Side-chain substitutions in a nanobody modelled against single-stranded DNA-binding protein

The site on this single-stranded DNA-binding protein posed a problem of mixed chemistry. Positively charged side chains lay among aliphatic and aromatic ones, across a helix, strands and loops, so a binder had to accommodate charge and nonpolar surface close together. All structures and binding outcomes described here were predicted by computation, and none was measured in a laboratory.

Target sequence: MNNVTLIGRSTREPELKYIPSTGNAVATFSIAVDRDFTGKEGKKLTDFFNIVVWGKSAERCSKYLGKGKLVAIKGNIQNKTYETKEGEKRYITEIVSERLQILEWEKNNTEDAQSFKPDEYSQVDFDESEVPF

Starting nanobody: QVQLVEYGGGSVQAGGYLRLSCVASGSTFSILDMGWYRQAPGKERELVASIDGDGNTNYADSVKGRFTISRDNAKNTVYLQMNSLKPEDTAVYYCAALTEYDLFKQYWGQGTQVTVSS

Backbone model:
Amino acid sequence: MNNVTLIGRSTREPELKYIPSTGNAVATFSIAVDRDFTGKEGKKLTDFFNIVVWGKSAERCSKYLGKGKLVAIKGNIQNKTYETKEGEKRYITEIVSERLQILEWEKNNTEDAQSFKPDEYSQVDFDESEVPF
Amino acid sequence: QVQLVEYGGGSVQAGGYLRLSCVASGSTFSILDMGWYRQAPGKERELVASIDGDGNTNYADSVKGRFTISRDNAKNTVYLQMNSLKPEDTAVYYCAALTEYDLFKQYWGQGTQVTVSS
Repeated sequence: MNNVTLIGRSTREPELKYIPSTGNAVATFSIAVDRDFTGKEGKKLTDFFNIVVWGKSAERCSKYLGKGKLVAIKGNIQNKTYETKEGEKRYITEIVSERLQILEWEKNNTEDAQSFKPDEYSQVDFDESEVPF
Repeated sequence: QVQLVEYGGGSVQAGGYLRLSCVASGSTFSILDMGWYRQAPGKERELVASIDGDGNTNYADSVKGRFTISRDNAKNTVYLQMNSLKPEDTAVYYCAALTEYDLFKQYWGQGTQVTVSS
């Protein structure tokens, strides 16, 4: 059984590529997940995880994810190996996403930072410069 | 748990027009893309047109210049105006939507039949 659930912030826009032999889309990006600060020195530590998304979901991620978005990811952990030009083995741990939920939109100066959701009227746009409530 | 309901299908003669609409309901999450797909008997379902929340559109080559997609974000409704209809436009038309809940999941309506007779 291989399953991981993470909540974190994207550190960059996804890179979108298409596999030449199949035409299948793949997107890659990284998320930052803060650790518990109750460590020995009280210092906050952050882990960075490599996220891989395949297919049509990759195109959607490339379109809708930007730097700093808070996301929830469910997927599985895959380890890959490759050799450098110097012949050294390198290991890359990737999380292959099976589900991705956007938890928070990027904020900008055209939107009130405290936009509110239960006013369920006229849920028009998240980046609205005018909120009915 | 978004529900999509299509309206406006029917029969029309070649050269005629139809307007489809699709209402999305039950979503507590923002609806991102909305669009129309179609499937003729014996063929694969294909994208006809899509529109995002900012109004950016995309069309299949076979419908460019004849079909127009639009949306009303306040009503969570997407429209497809189909002009200069041809018999090859005959298909079941499906509404589709993507939400913030899961970028891996596209919601589908039950479809509405469009028949264009020569």

Residues are numbered sequentially along each chain, without an antibody numbering scheme. In the starting model, the nanobody's CDR1 and CDR2 loops met K63 and Y64 on the target helix, and CDR1 also reached target W105. CDR3 ran along the target strand containing L100 and I102 and touched helical R60. Every substitution was made in the nanobody, and each variant was built from and compared with the working design, the best obtained up to that point.

Variant 1. S30F and D33N in CDR1 were combined with G53K in CDR2. D33 had formed a salt bridge with target K63 and had hydrogen-bonded to and packed against target Y64; S30 had grazed target W105, and G53 had no consistent partner. Predicted binding was greatly reduced, and no reliable pose emerged. Removing an acid and adding a lysine may have been unfavorable near K63, although the three effects could not be separated.

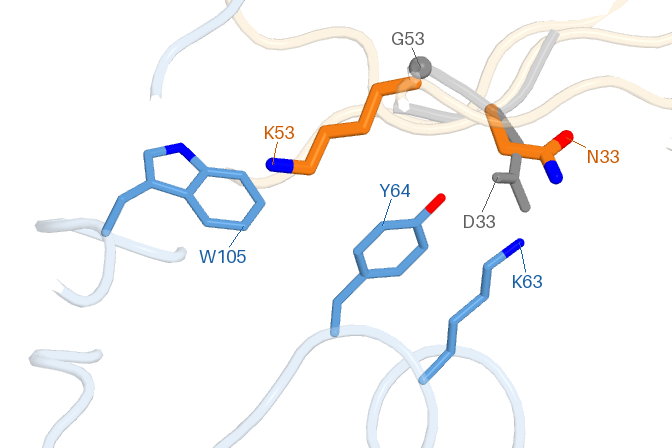
D33N and G53K near target K63, Y64 and W105, with old side chains in gray, new ones in orange and target residues in blue. Dashes in these pictures mark polar contacts in a single prediction; some don't hold up in repeat predictions, and the text doesn't count them.

Variant 2. L98D replaced a CDR3 leucine that had packed against target R60. The variant was far inferior by the score and could not be placed with confidence. Although aspartate can pair with arginine, this position probably needed nonpolar contact, which a short, charged side chain supplies poorly.

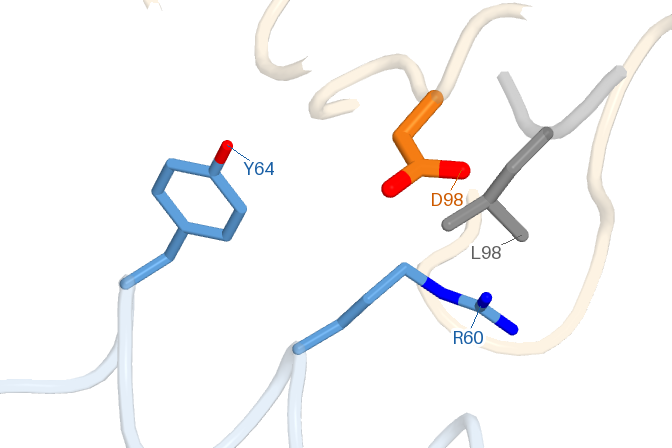
L98D with target R60 and Y64.

Variant 3. S30R lengthened a CDR1 residue that had only brushed target W105. Predicted binding was essentially unchanged, and the starting design was retained. The arginine packed against W105 in a shifted pose, but the added contact brought no evident net benefit.

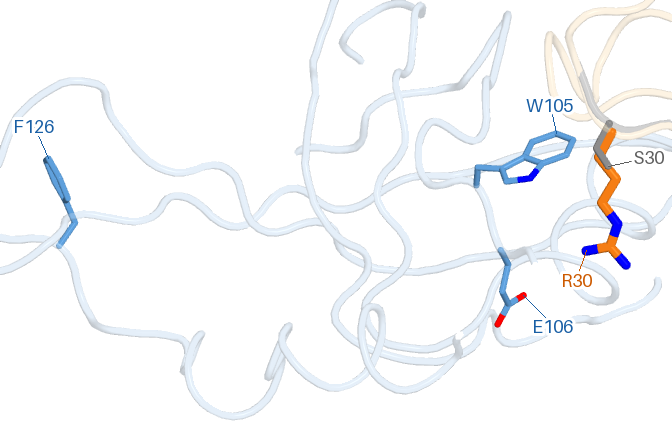
S30R with target W105, E106 and F126.

Variant 4. F29E and L32N in CDR1 accompanied L103R in CDR3. F29 had lightly touched target Q101, and L32 had rested on target Y64 and W105. Nanobody L103 had packed against target R60, C61, L100 and I102, with its backbone hydrogen-bonded to R60 and L100. The modelled interface deteriorated severely, leaving no dependable pose. Three hydrophobic residues had become polar or charged at once, and arginine seemed especially ill suited to a largely nonpolar pocket bordered by R60.

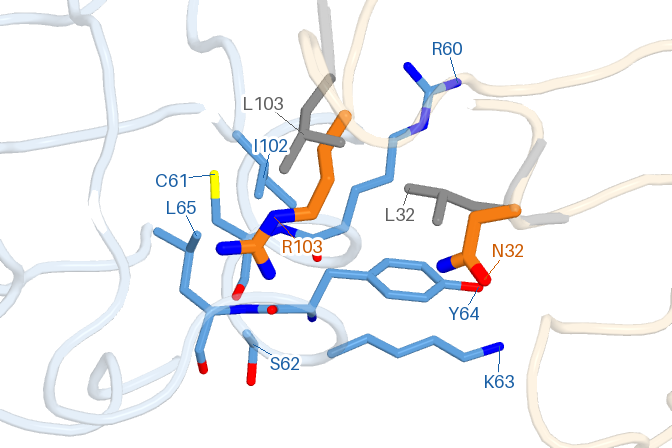
L103R and L32N among target R60, C61, Y64 and I102.

Variant 5. D52G removed the CDR2 side chain that had packed against target K63 and formed a salt bridge with it, while L103T shortened the leucine lodged between the target's helix and strand. Predicted binding was much weaker, with no convincing placement of the nanobody. The lost charge pair, an underfilled pocket or both could have been responsible.

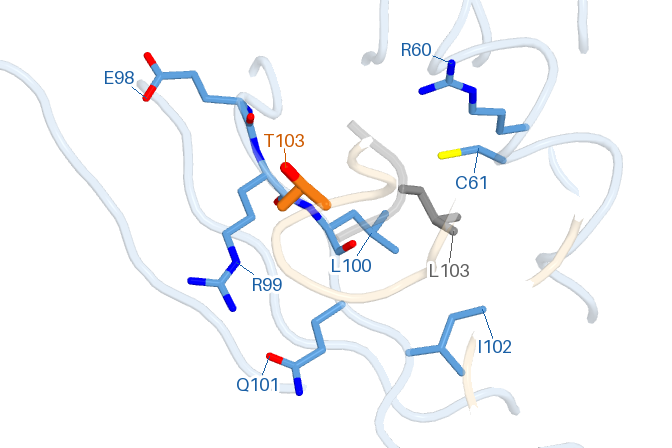
L103T with target R60, C61, L100 and I102.

Variant 6. S30R, at the position skimming target W105, was paired with F104K in CDR3. F104 had lain against target V53, S57, S97, E98, R99 and L100. This combination was markedly inferior by the score and yielded no trustworthy pose. Because S30R alone had been neutral, F104K was the likely cause: a flexible, charged lysine would poorly replace a broad ring packed between helix and strands.

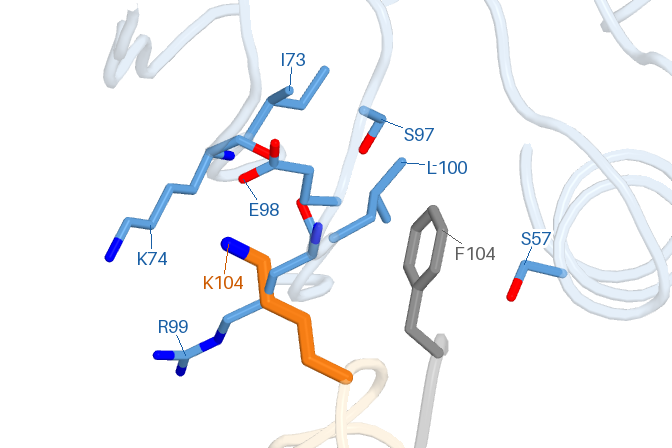
F104K with target S57, S97, E98, R99 and L100.

Variant 7. Q106L replaced a CDR3 glutamine that had hydrogen-bonded to target R60. Predicted binding improved, and this variant became the working design. The leucine packed against R60, suggesting that covering the arginine's hydrocarbon stem was worth more here than a hydrogen bond, for which water can compete.

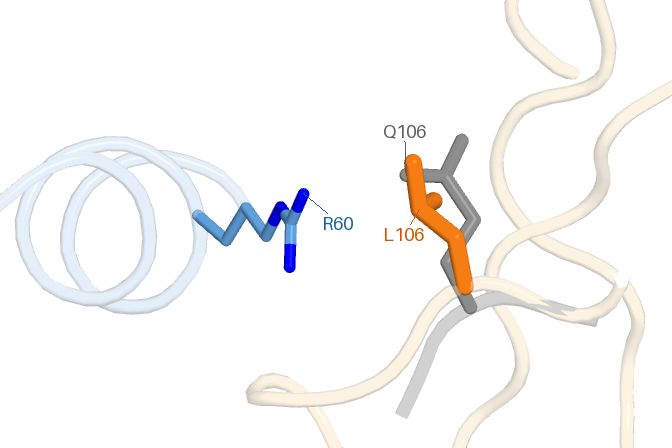
Q106L beside target R60.

Variant 8. D33E added one methylene group to the CDR1 acid that had engaged target K63 and Y64. The variant was about equal by the score and was not adopted. Glutamate preserved the salt bridge to K63 and both the hydrogen bond and the packing with Y64, so either length of acid appeared acceptable in this setting.

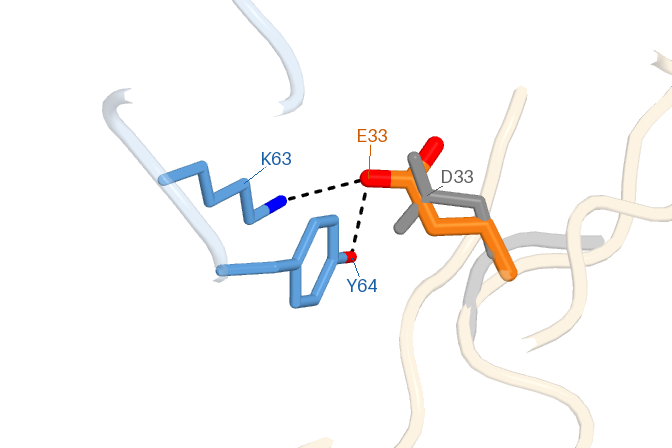
D33E with target K63 and Y64.

Variant 9. L32H and L98W put rings in place of two leucines. In the working design both had touched target Y64, and L98 had also contacted target R60. A large reduction in predicted binding followed, and the pose became uncertain. Rigid rings may have fitted badly around the tyrosine, though neither substitution was isolated.

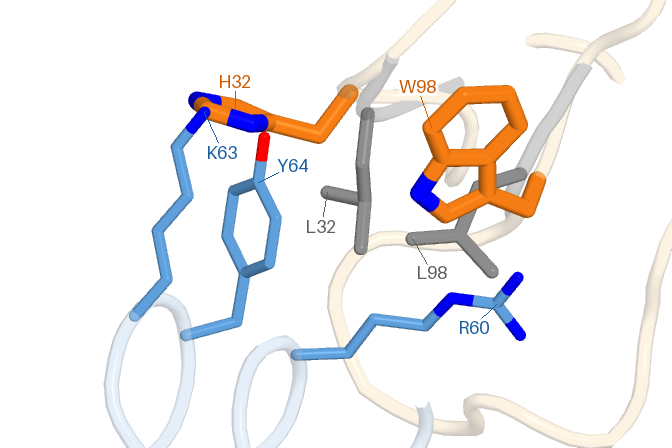
L98W and L32H with target R60, K63 and Y64.

Variant 10. D33M exchanged the acid bonded to target K63 and Y64 for an uncharged, flexible side chain. Predicted binding was weaker. The pose shifted, methionine made only glancing contact with either residue, and nanobody D52 stopped packing against K63. Together with the neutral result for glutamate, this suggested that the carboxylate helped hold CDR1 and CDR2 against the helix.

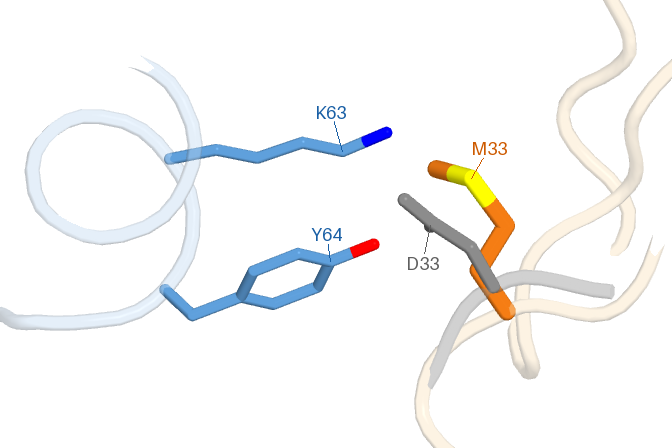
D33M with target K63 and Y64.

Variant 11. L32F enlarged the CDR1 leucine that had rested against target Y64. The modelled interface deteriorated sharply, and no pose could be assigned with confidence. Since phenylalanine is also hydrophobic, the problem was probably its size or flat shape.

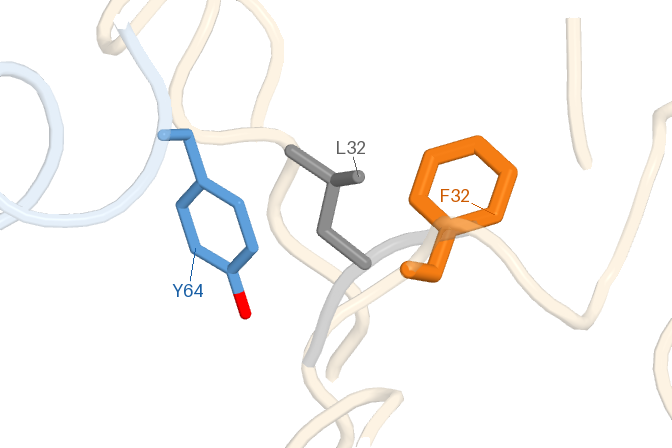
L32F beside target Y64.

Variant 12. T28I and D33E in CDR1 were combined with E100R in CDR3. T28 had no persistent contact, and D33 had engaged target K63 and Y64. E100 had packed against target I102 and shared a backbone hydrogen bond with it. The variant was superior by the score, and all three substitutions entered the working design. R100 kept the I102 contacts and added packing on target W105, E33 reproduced the aspartate's interactions, and I28 remained away from the target. Nanobody Y101 ceased to pack on target R99. The W105 contact was a plausible source of the gain, but E100R was not tested alone.

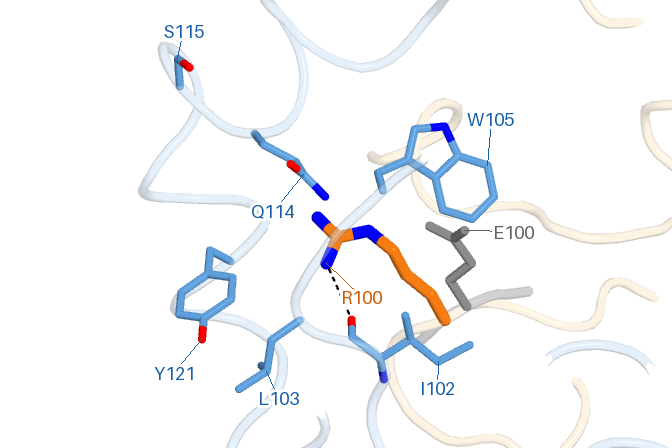
E100R with target I102, W105, Q114 and S115.

Variant 13. S27N, D52A and D102E altered one residue in each CDR. S27 had lacked a stable partner, whereas D52 and D102 had packed against and formed salt bridges with target K63 and R99, respectively. Predicted binding fell steeply, and the model gave no reliable pose. As in variant 5, the acid at position 52 had been removed, which suggested a role for it without proving one. The longer acid at position 102 might also have disturbed the pairing with R99.

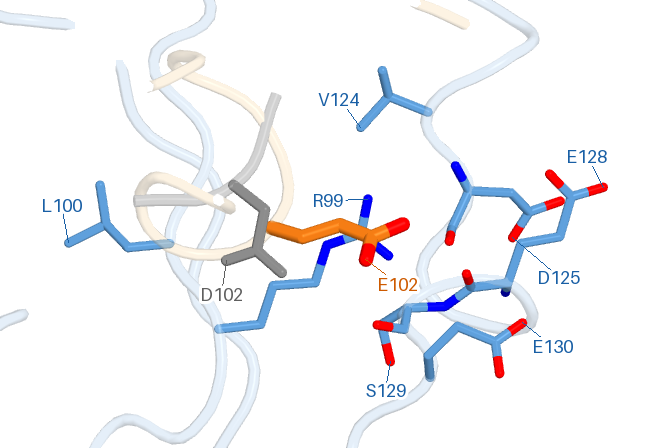
D102E with target R99, L100, S129 and E130.

Variant 14. L32F was combined with L106G. L32 had contacted target Y64 and W105, and L106 had covered target R60. The pair was far inferior by the score, with the nanobody's placement unresolved. L32F had been enough to cause such a loss in variant 11, so little could be inferred about glycine, although it removed the side chain available to pack on R60.

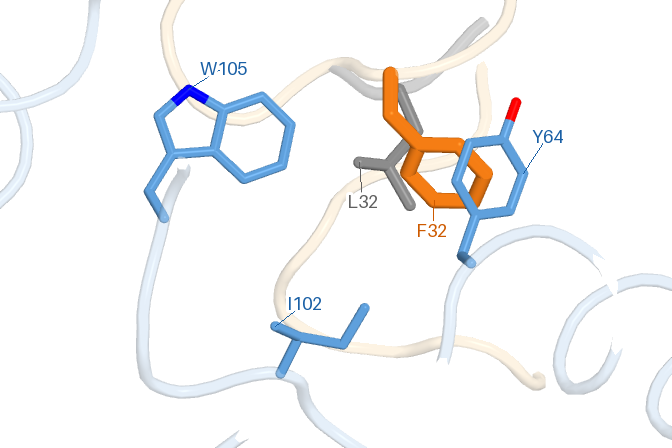
L32F with target Y64, I102 and W105.

Variant 15. I28P changed a CDR1 residue with no regular target contact, and L98F enlarged the leucine lying against target R60 and Y64. Predicted binding was much weaker. P28 reached target S115 and F98 still touched R60 and Y64, but the pose shifted and nanobody L32 and E33 no longer packed on Y64. In CDR3, R100 gained contact with Y64, the backbone hydrogen bond to target I102 passed from R100 to Y101, and the L103 backbone bonded to target S57. The bulkier ring may have displaced the loops, or proline may have reshaped CDR1.

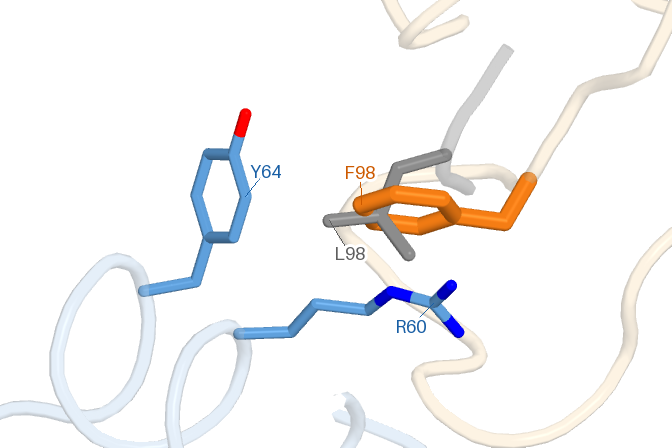
L98F with target R60 and Y64.

Variant 16. L98I moved the branch point of the same leucine, which had bridged target R60 and Y64. Predicted binding was reduced. Isoleucine retained only the R60 contact, and in the shifted pose nanobody E33 also lost its packing on Y64. As the two isomers are similar in size and hydrophobicity, leucine's shape appeared to matter.

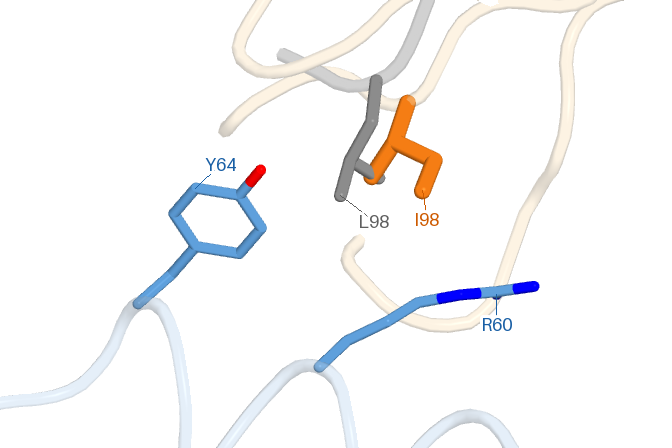
L98I with target R60 and Y64.

Variant 17. F29W in CDR1 was paired with R100I in CDR3. F29 had just reached target W105, while R100 had packed on target I102 and W105 and bonded to the I102 backbone. The modelled interface improved, and both substitutions were carried into the working design. In a shifted pose, W29 packed against target K117, and nanobody I100 kept the arginine's contacts while adding target V124. Nanobody D102 regained a hydrogen bond to the backbone of target L100. Isoleucine plausibly suited its nonpolar neighbors, and tryptophan can lie favorably along a lysine chain, but their contributions were not separated.

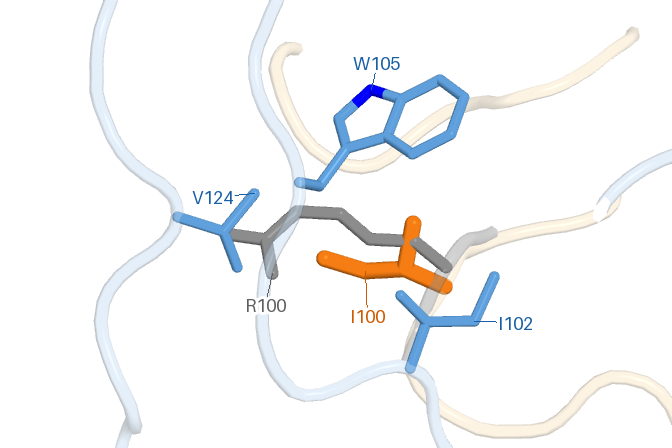
R100I with target I102, W105 and V124.

Variant 18. E33D in CDR1 accompanied K105L and L106R in CDR3. E33 had engaged target K63 and Y64, K105 had grazed target R60, and L106 had packed against R60. Predicted binding was greatly reduced. The pose shifted, D33 kept only the Y64 hydrogen bond, R106 lay close to the like charge of R60, and nanobody L103 lost its packing on R60. New contacts did not compensate: L105 met target V124 and F126, nanobody W108 met target Q123 and D125, and the L32 backbone bonded to Y64. Since aspartate had served at position 33 earlier, repulsion between the arginines was a likelier explanation, though it was not isolated.

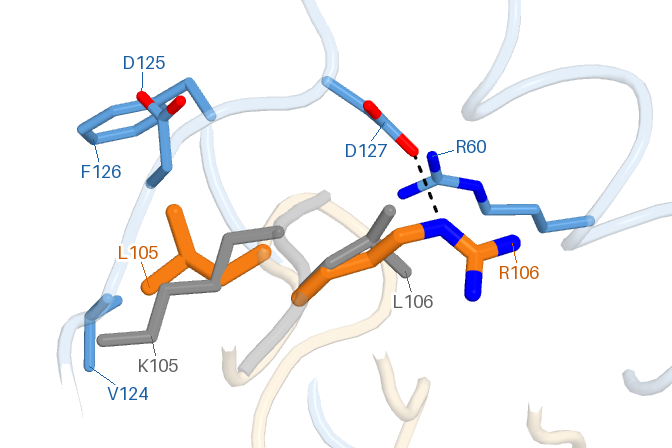
K105L and L106R with target R60, V124 and F126.

The best design overall was variant 17, which carried T28I, F29W, D33E, E100I and Q106L. It was far superior by the score to the starting nanobody, and its interface was predicted with confidence. In that model, nanobody Y101 packed on target E130, and framework residues R71 and N73 contacted target F116 and Q114, respectively.

Final nanobody: QVQLVEYGGGSVQAGGYLRLSCVASGSIWSILEMGWYRQAPGKERELVASIDGDGNTNYADSVKGRFTISRDNAKNTVYLQMNSLKPEDTAVYYCAALTIYDLFKLYWGQGTQVTVSS

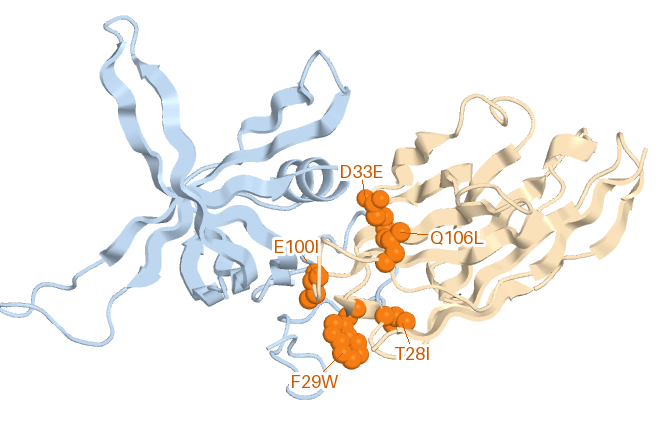
The whole final complex, with the target in pale blue, the nanobody in pale orange and side chains that differ from the start as orange spheres.

The predictions favored a nonpolar CDR3 core flanked by acids. Nanobody L103 and F104 occupied the space between the target's helix and strands, with backbone hydrogen bonds from positions 100 and 103 aligning the loop. Leucine was preferred at positions 32 and 98, against target Y64, and at 106, against target R60. Aspartate or glutamate at 33 and aspartate at 52 paired with target K63, and aspartate at 102 paired with target R99. The best model also placed isoleucine at 100, against target I102, W105 and V124, and tryptophan at 29, against target K117.

The predictions disfavored rings at position 32, the tested alternatives to leucine at 98, and loss of the acid at 33. On the less direct evidence of combined substitutions, they also argued against removing the acid at 52, placing polar or charged residues at 103 or 104, and bringing a positive charge close to target R60.